# Mutating a nanobody against a Dinghuibacter DUF7674 protein

The starting design was a 121-residue nanobody that sat against a largely helical patch on a DUF7674 domain-containing protein from Dinghuibacter, using its framework as well as its three CDR loops.

Target sequence: MGFGPEHRMINQYEVAACLKDELPQVSRGLSPLAALDVVANIQELTDYARKMASLMNLKEVRKCMVFAEKMYGKGNKYVRDVIENVFVFSFSTLFLGDRPRRKQLQALIPLSLYSVYVRQITAP

Starting nanobody: QVQLVETGGGSVQAGDSLTLSCAASERLSNYDYIGWYRQVPGKEREPVAALRVRTGIPNYADSVEGRFTISRDNAKNTMYLRMSSLKPEDTAVYYCAAATKRSDGVIDEYWGQGTQVTVSS

Backbone model:
Amino acid sequence: MGFGPEHRMINQYEVAACLKDELPQVSRGLSPLAALDVVANIQELTDYARKMASLMNLKEVRKCMVFAEKMYGKGNKYVRDVIENVFVFSFSTLFLGDRPRRKQLQALIPLSLYSVYVRQITAP
Amino acid sequence: QVQLVETGGGSVQAGDSLTLSCAASERLSNYDYIGWYRQVPGKEREPVAALRVRTGIPNYADSVEGRFTISRDNAKNTMYLRMSSLKPEDTAVYYCAAATKRSDGVIDEYWGQGTQVTVSS
């Protein structure tokens, strides 16, 4: 039993509002004219997640991962593509430090996003 | 002081086209974003179109996608909004705007005075 085609997906026009509601600390770093620019919104999320990861602020990194998972799981094709190409693509540079620190950060990646990452690094 | 001046508003019939212009007192390359908002009386301003200056990539509100085009002429320090297939729902005061992010992270935003667009049935 799954959802039918009438199940409403998050579209590209809703991402900025979701970000403002769920991660206002990220949204405050964006121009009001960026409200329509999904790539810019997800890039700001990515930059924030990278900063929090460098500080080992696992709580804030987890918030970013949960938000990105929500956009990916509920988003239309455009939103999903931006999550893949901006947020997930950044994972190769997101985790710095020794192996225990990298493992802690990697454990925060939701399964759906980790699957995307594996496909990206194993693609021909 | 940055100044943005809109021109080109007016009254037209549904289905008509209009082009709005916005002259800036500074080079457009000084901004991170340029764009257009609109406001219907009694409602909050809403974004219509924006252009990321560095890349030239435009973004549009759902309600105008496919009908409106934002563009710019850097030599004239002017941005444009070409509005086609106008509908009565597009009736509003249109504001051009520009924004930049300072090195300390603070967002500076600049707004024009607005120009009325009225679309009759």

Residues are numbered sequentially along each chain, without an antibody scheme. The target's Leu33 lay among the binder's Tyr33, Tyr37 and Ala97. Binder Tyr33 also hydrogen-bonded to target Asp37, while the binder's Pro47 and Asn59 rested on target Leu36. From CDR3, Lys101 formed a salt bridge with target Glu44, and Ile107 and Glu109 covered the target from Leu30 to Pro32. Framework Asp62 met the target's Tyr13.

Every structure and every effect on binding described here came from computation rather than experiment.

## A99D and T100Y

The paired CDR3 mutations A99D and T100Y were predicted to boost binding over the starting design. Ala99 had only grazed the target's Ser31 and Leu33, whereas Asp99 lay against Ser31 and hydrogen-bonded both to it and to the Leu33 backbone. Position 100 had no lasting contact as either threonine or tyrosine, and binder Ala97 came away from target Leu33.

A carboxylate is a good acceptor for a hydroxyl and a backbone amide, so Asp99 offered a plausible explanation, though neither mutation was tested alone. Both were carried forward in the running best.

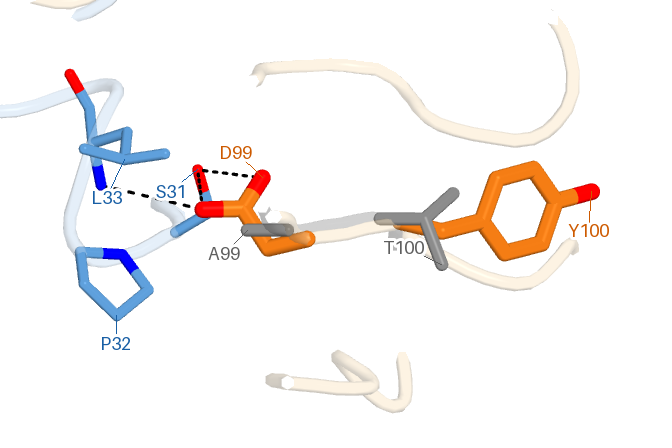
A99D and T100Y near target Ser31, Pro32 and Leu33, with old side chains in gray, new ones in orange and target residues in blue. Each close-up shows one of several predicted models, with close polar atoms joined by dashes; the text follows the consensus of the predictions, so the two can differ.

## A50V

Computed binding went down sharply with A50V in CDR2. Ala50 had touched target Leu33, and valine reached Leu36 as well. Binder Ala97 regained target Leu33, but Asp99 no longer rested against target Ser31. Extra hydrophobic contact looks attractive beside two leucines, yet the branched side chain probably needed more room than was available and shifted the fit. Ala50 stayed.

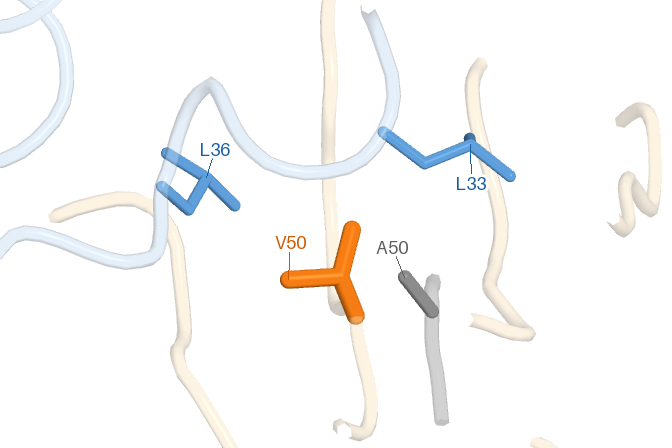
A50V beside target Leu33 and Leu36.

## Y33K

The CDR1 mutant Y33K was less likely to bind than the running best, by the model. Lysine kept the tyrosine's contacts with target Leu33, Ala34 and Asp37, exchanging the hydrogen bond to Asp37 for a salt bridge, and binder Ala97 again met target Leu33. A flexible chain presumably made a poorer surface than a flat ring, with too little gained from the charge pair to compensate. The mutation was dropped.

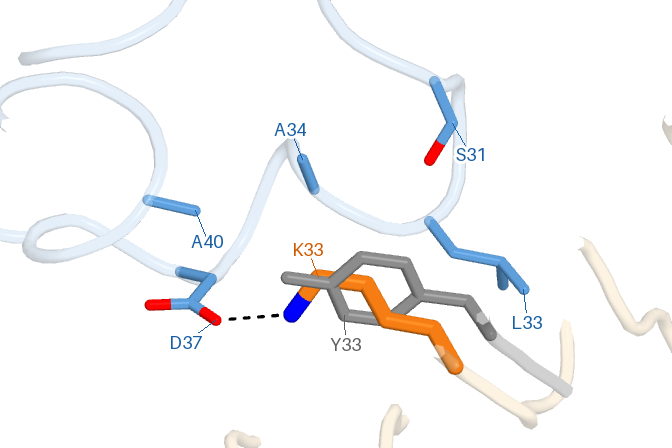
Y33K with target Ser31, Leu33, Ala34, Asp37 and Ala40.

## Y33E and N59V

Combining Y33E in CDR1 with N59V in CDR2 was predicted to diminish binding greatly. The mutant could not be placed reliably on the target, so there were no new contacts to interpret. Both original residues had touched target Asp37. Glutamate may have repelled that carboxylate, and valine would have removed a polar neighbor, but their effects could not be separated. Neither was kept.

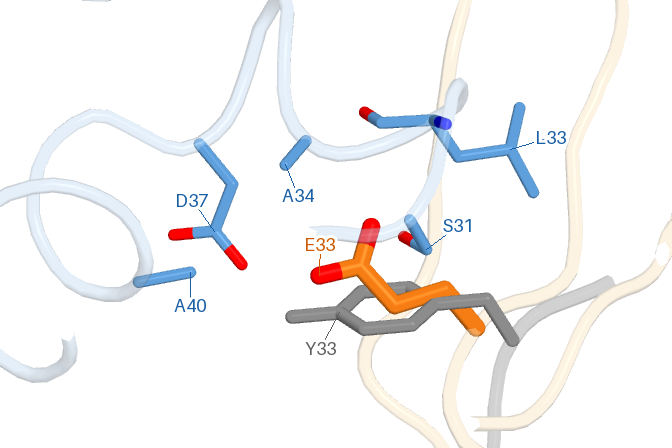
Y33E and the target's Ser31, Leu33, Ala34, Asp37 and Ala40.

## A50W

A50W made the nanobody far less likely to bind, by the model. Tryptophan gave up the alanine's contact with target Leu33 and lay against target Tyr13 and Leu36 instead. Binder Tyr37 lost its packing against target Pro32, and Asn59 parted from target Leu36 and Asp37. Taken with the valine mutant, this suggested that position 50 had to stay small for its neighbors to seat properly. The running best kept alanine.

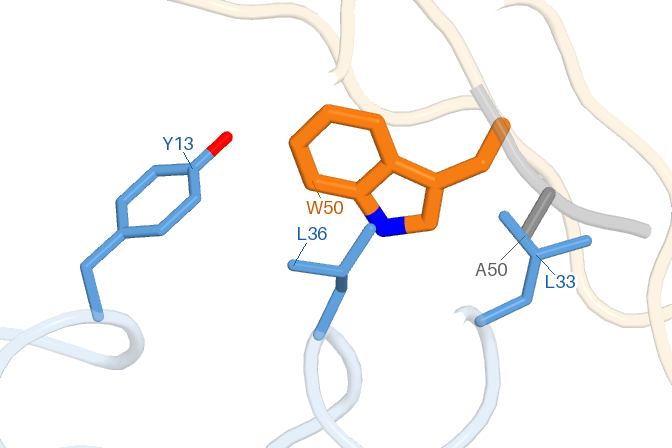
A50W among target Tyr13, Leu33 and Leu36.

## R102G

With R102G in CDR3, computed binding went down. Neither arginine nor glycine made a persistent contact with the target, so the contacts did not explain the loss. Glycine may have loosened the loop carrying Asp99 and Lys101, although that is conjecture. Arg102 was retained.

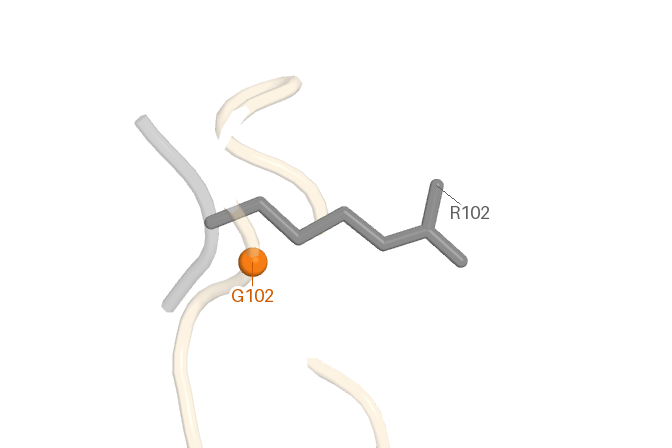
R102G, with no target residue near enough to be drawn.

## N59R

The CDR2 mutation N59R was predicted to diminish binding. Arginine preserved the asparagine's contacts with target Leu36 and Asp37 and added a hydrogen bond to target Tyr78, so the contacts alone gave no reason for a loss. Ordering and partly desolvating a long, charged side chain may have cost more than the new bond returned. Asn59 remained.

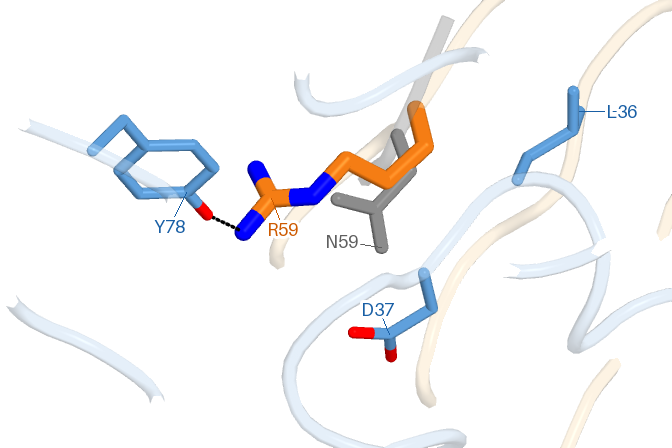
N59R with target Leu36, Asp37 and Tyr78.

## Y31F

Computed binding went up with Y31F, which removed a single hydroxyl from CDR1. Neither ring held a steady contact with the target, and the differences appeared elsewhere. In the binder's framework, Pro47 gained contact with target Pro32, and Glu65 formed a hydrogen bond to target Tyr13. Meanwhile, target Pro32 lost its backbone hydrogen bond with binder Tyr37 and its contact with binder Glu109.

The effect therefore seemed indirect, perhaps a small change in how the whole domain sat. Phe31 joined Asp99 and Tyr100 in the running best.

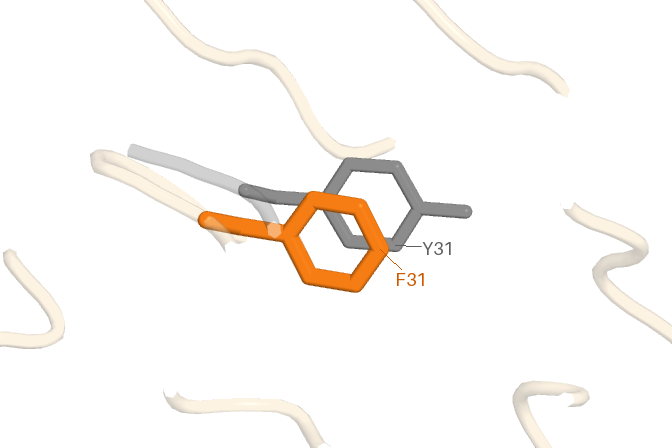
Y31F, with no target residue within drawing distance.

## G35Q

By the model, the CDR1 mutant G35Q was much less likely to bind than the new running best. Gly35 had been just within reach of target Leu33, and with glutamine no dependable arrangement of the complex emerged. The absence of a side chain may have been what left space for that leucine. Glycine was kept.

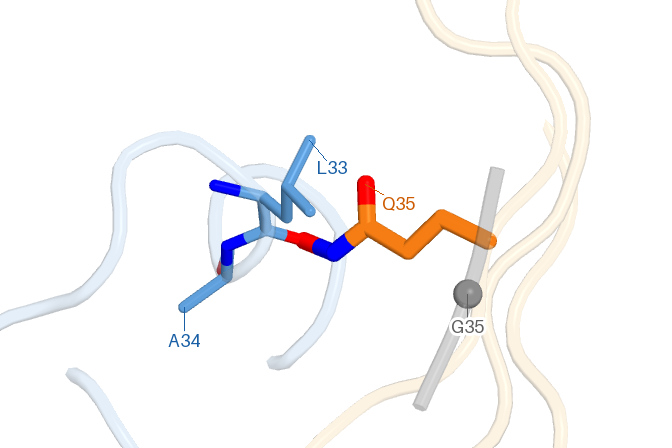
G35Q and the target's Leu33 and Ala34.

## Y33K with Phe31 present

Y33K, now made in the running best that carried Phe31, sent computed binding steeply down. Lysine again formed a salt bridge with target Asp37 and touched Leu33 and Ala34, but this time lost the packing against Asp37. The binder's Tyr37 hydrogen bond and Glu109 contact returned to target Pro32, Pro47 left it, and Ala97 regained target Leu33. In two backgrounds, then, a complementary charge had not replaced what tyrosine supplied, and Tyr33 stayed.

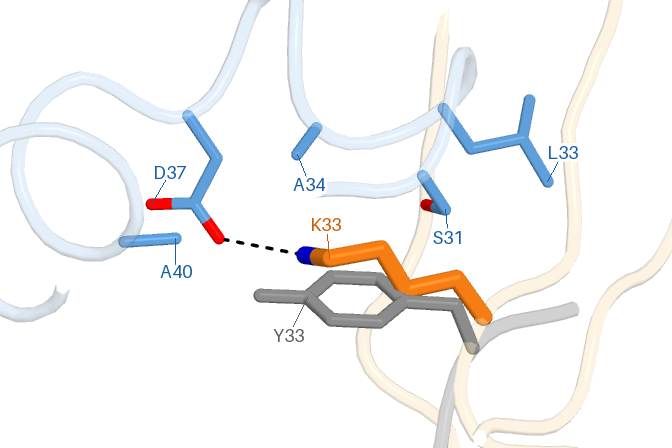
Y33K alongside target Ser31, Leu33, Ala34, Asp37 and Ala40.

## Y33M and I107N

A large fall in computed binding followed Y33M in CDR1 together with I107N in CDR3. Methionine still touched target Leu33 and Ala34 but lost both the packing and the hydrogen bond with Asp37. Asn107 met target Leu30 and Ser31 as isoleucine had, though an amide is generally a poorer partner for leucine. Contacts around target Pro32 and Leu33 shifted as in the preceding mutant. Either mutation or both could have been responsible, and both were discarded.

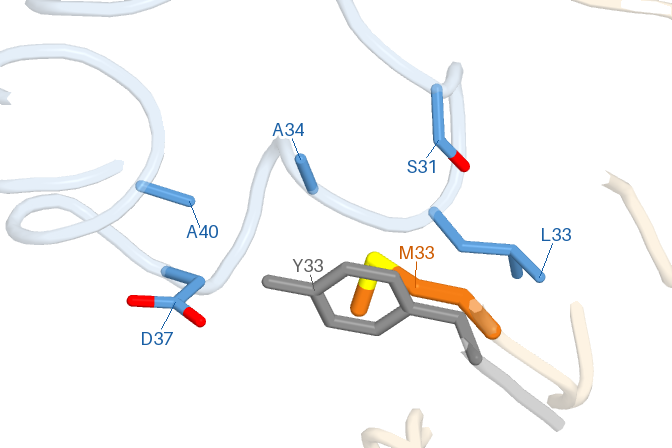
Y33M with target Ser31, Leu33, Ala34, Asp37 and Ala40.

## G35A

G35A added one methyl group to CDR1 and was predicted to diminish binding severely. Ala35 pressed on target Leu33, which glycine had only brushed. The binder's Ala97 and Asp99 also gained contact with that leucine, and its Tyr33 with target Ser31. However, binder Ala50 lost the leucine, and framework Tyr37 and Pro47 both lost target Pro32. Even a methyl apparently displaced the leucine from its seat, consistent with the glutamine result. Gly35 remained.

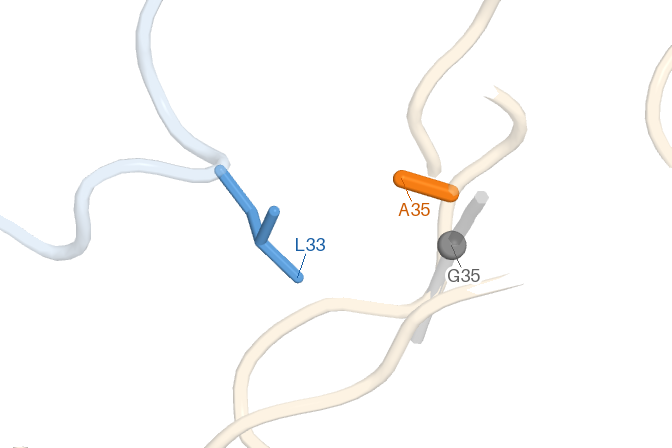
G35A next to target Leu33.

## R54K and K101R

Computed binding was essentially unchanged by R54K in CDR2 with K101R in CDR3. Position 54 had no stable contact before or after. Arg101 reproduced the lysine's hydrogen bond to the backbone of target Gly29 and its salt bridge with target Glu44, suggesting that either basic residue could serve. The pair was not carried forward.

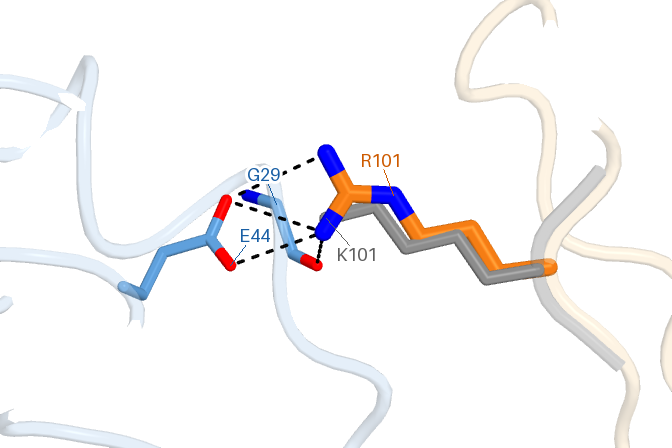
K101R with target Gly29 and Glu44.

## I34W

I34W in CDR1 made the nanobody more likely to bind, by the model. Tryptophan, like isoleucine, scarcely reached target Leu33, and the only contact change was that binder Asp99 stopped packing against target Ser31. That did not account for the gain. This position usually faces the nanobody core, so the larger ring may have adjusted the support for the neighboring Tyr33 and Gly35. Trp34 entered the running best.

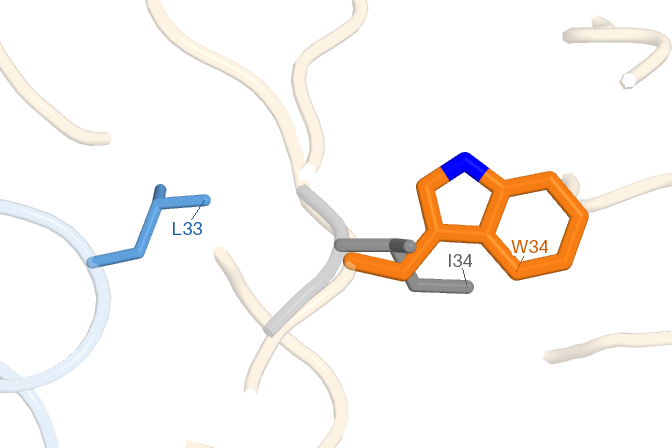
I34W and the target's Leu33.

## N59S and K101Y

Together, N59S in CDR2 and K101Y in CDR3 were predicted to diminish binding. Ser59 kept the contacts with target Leu36 and Asp37. Tyr101 hydrogen-bonded to the side chain and backbone of target Ser31, giving up the lysine's links to Gly29 and Glu44, and binder Ile107 lost target Leu30. The missing salt bridge was a reasonable suspect, although the serine could have contributed. Neither mutation was adopted.

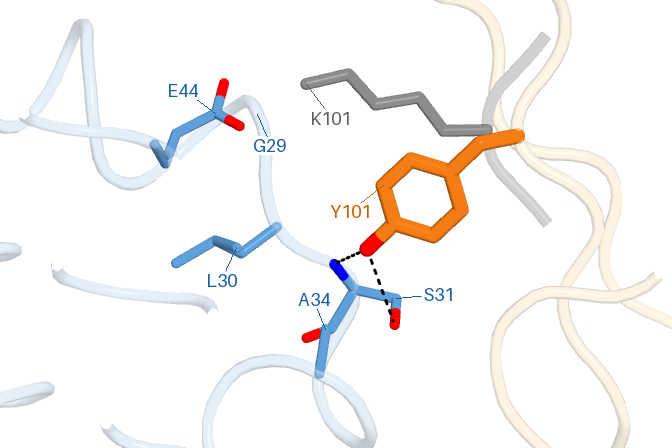
K101Y with target Gly29, Leu30, Ser31, Ala34 and Glu44.

## The design with Y31F, I34W, A99D and T100Y

The best design overall carried Y31F, I34W, A99D and T100Y. By the model, it was far more likely to bind than the starting nanobody, and its interface was predicted with confidence.

Final nanobody: QVQLVETGGGSVQAGDSLTLSCAASERLSNFDYWGWYRQVPGKEREPVAALRVRTGIPNYADSVEGRFTISRDNAKNTMYLRMSSLKPEDTAVYYCAADYKRSDGVIDEYWGQGTQVTVSS

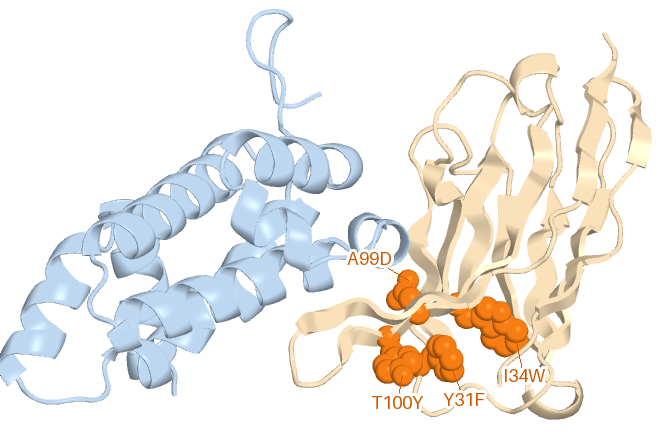
The whole final complex, with the target in pale blue, the binder in pale orange and side chains that differ from the start as orange spheres.

## What the predictions favored

The predictions favored a binder that left room for the target's Leu33, with glycine at binder position 35, alanine at 50, and the rings of Tyr33 and Tyr37 against the leucine. Binder Tyr33 combined that aromatic surface with a hydrogen bond to target Asp37, and every mutant that replaced it fared worse.

Around this center, the favored polar partners were a basic residue at 101 for target Gly29 and Glu44, and Asp99, introduced alongside Tyr100, for target Ser31. Binder Asn59 lay on target Leu36 and Asp37, and the hydrophobic Ile107 on target Leu30 and Ser31. The final interface also included binder residues that were never mutated: Arg52 paired with target Asp37, Pro47 met target Pro32 and Leu36, and Asp62 and Glu65 met target Tyr13. Phenylalanine at binder position 31 and tryptophan at 34 raised computed binding with little or no direct contact.

The predictions argued against added bulk at binder positions 35 and 50, loss of the tyrosine at 33, arginine at 59, glycine at 102 and, less certainly, loss of the positive charge at 101. Several of those mutants gained contacts while computed binding went down, so preserving the fit around the target's Leu33 and its polar neighbors appeared to matter more than touching additional residues.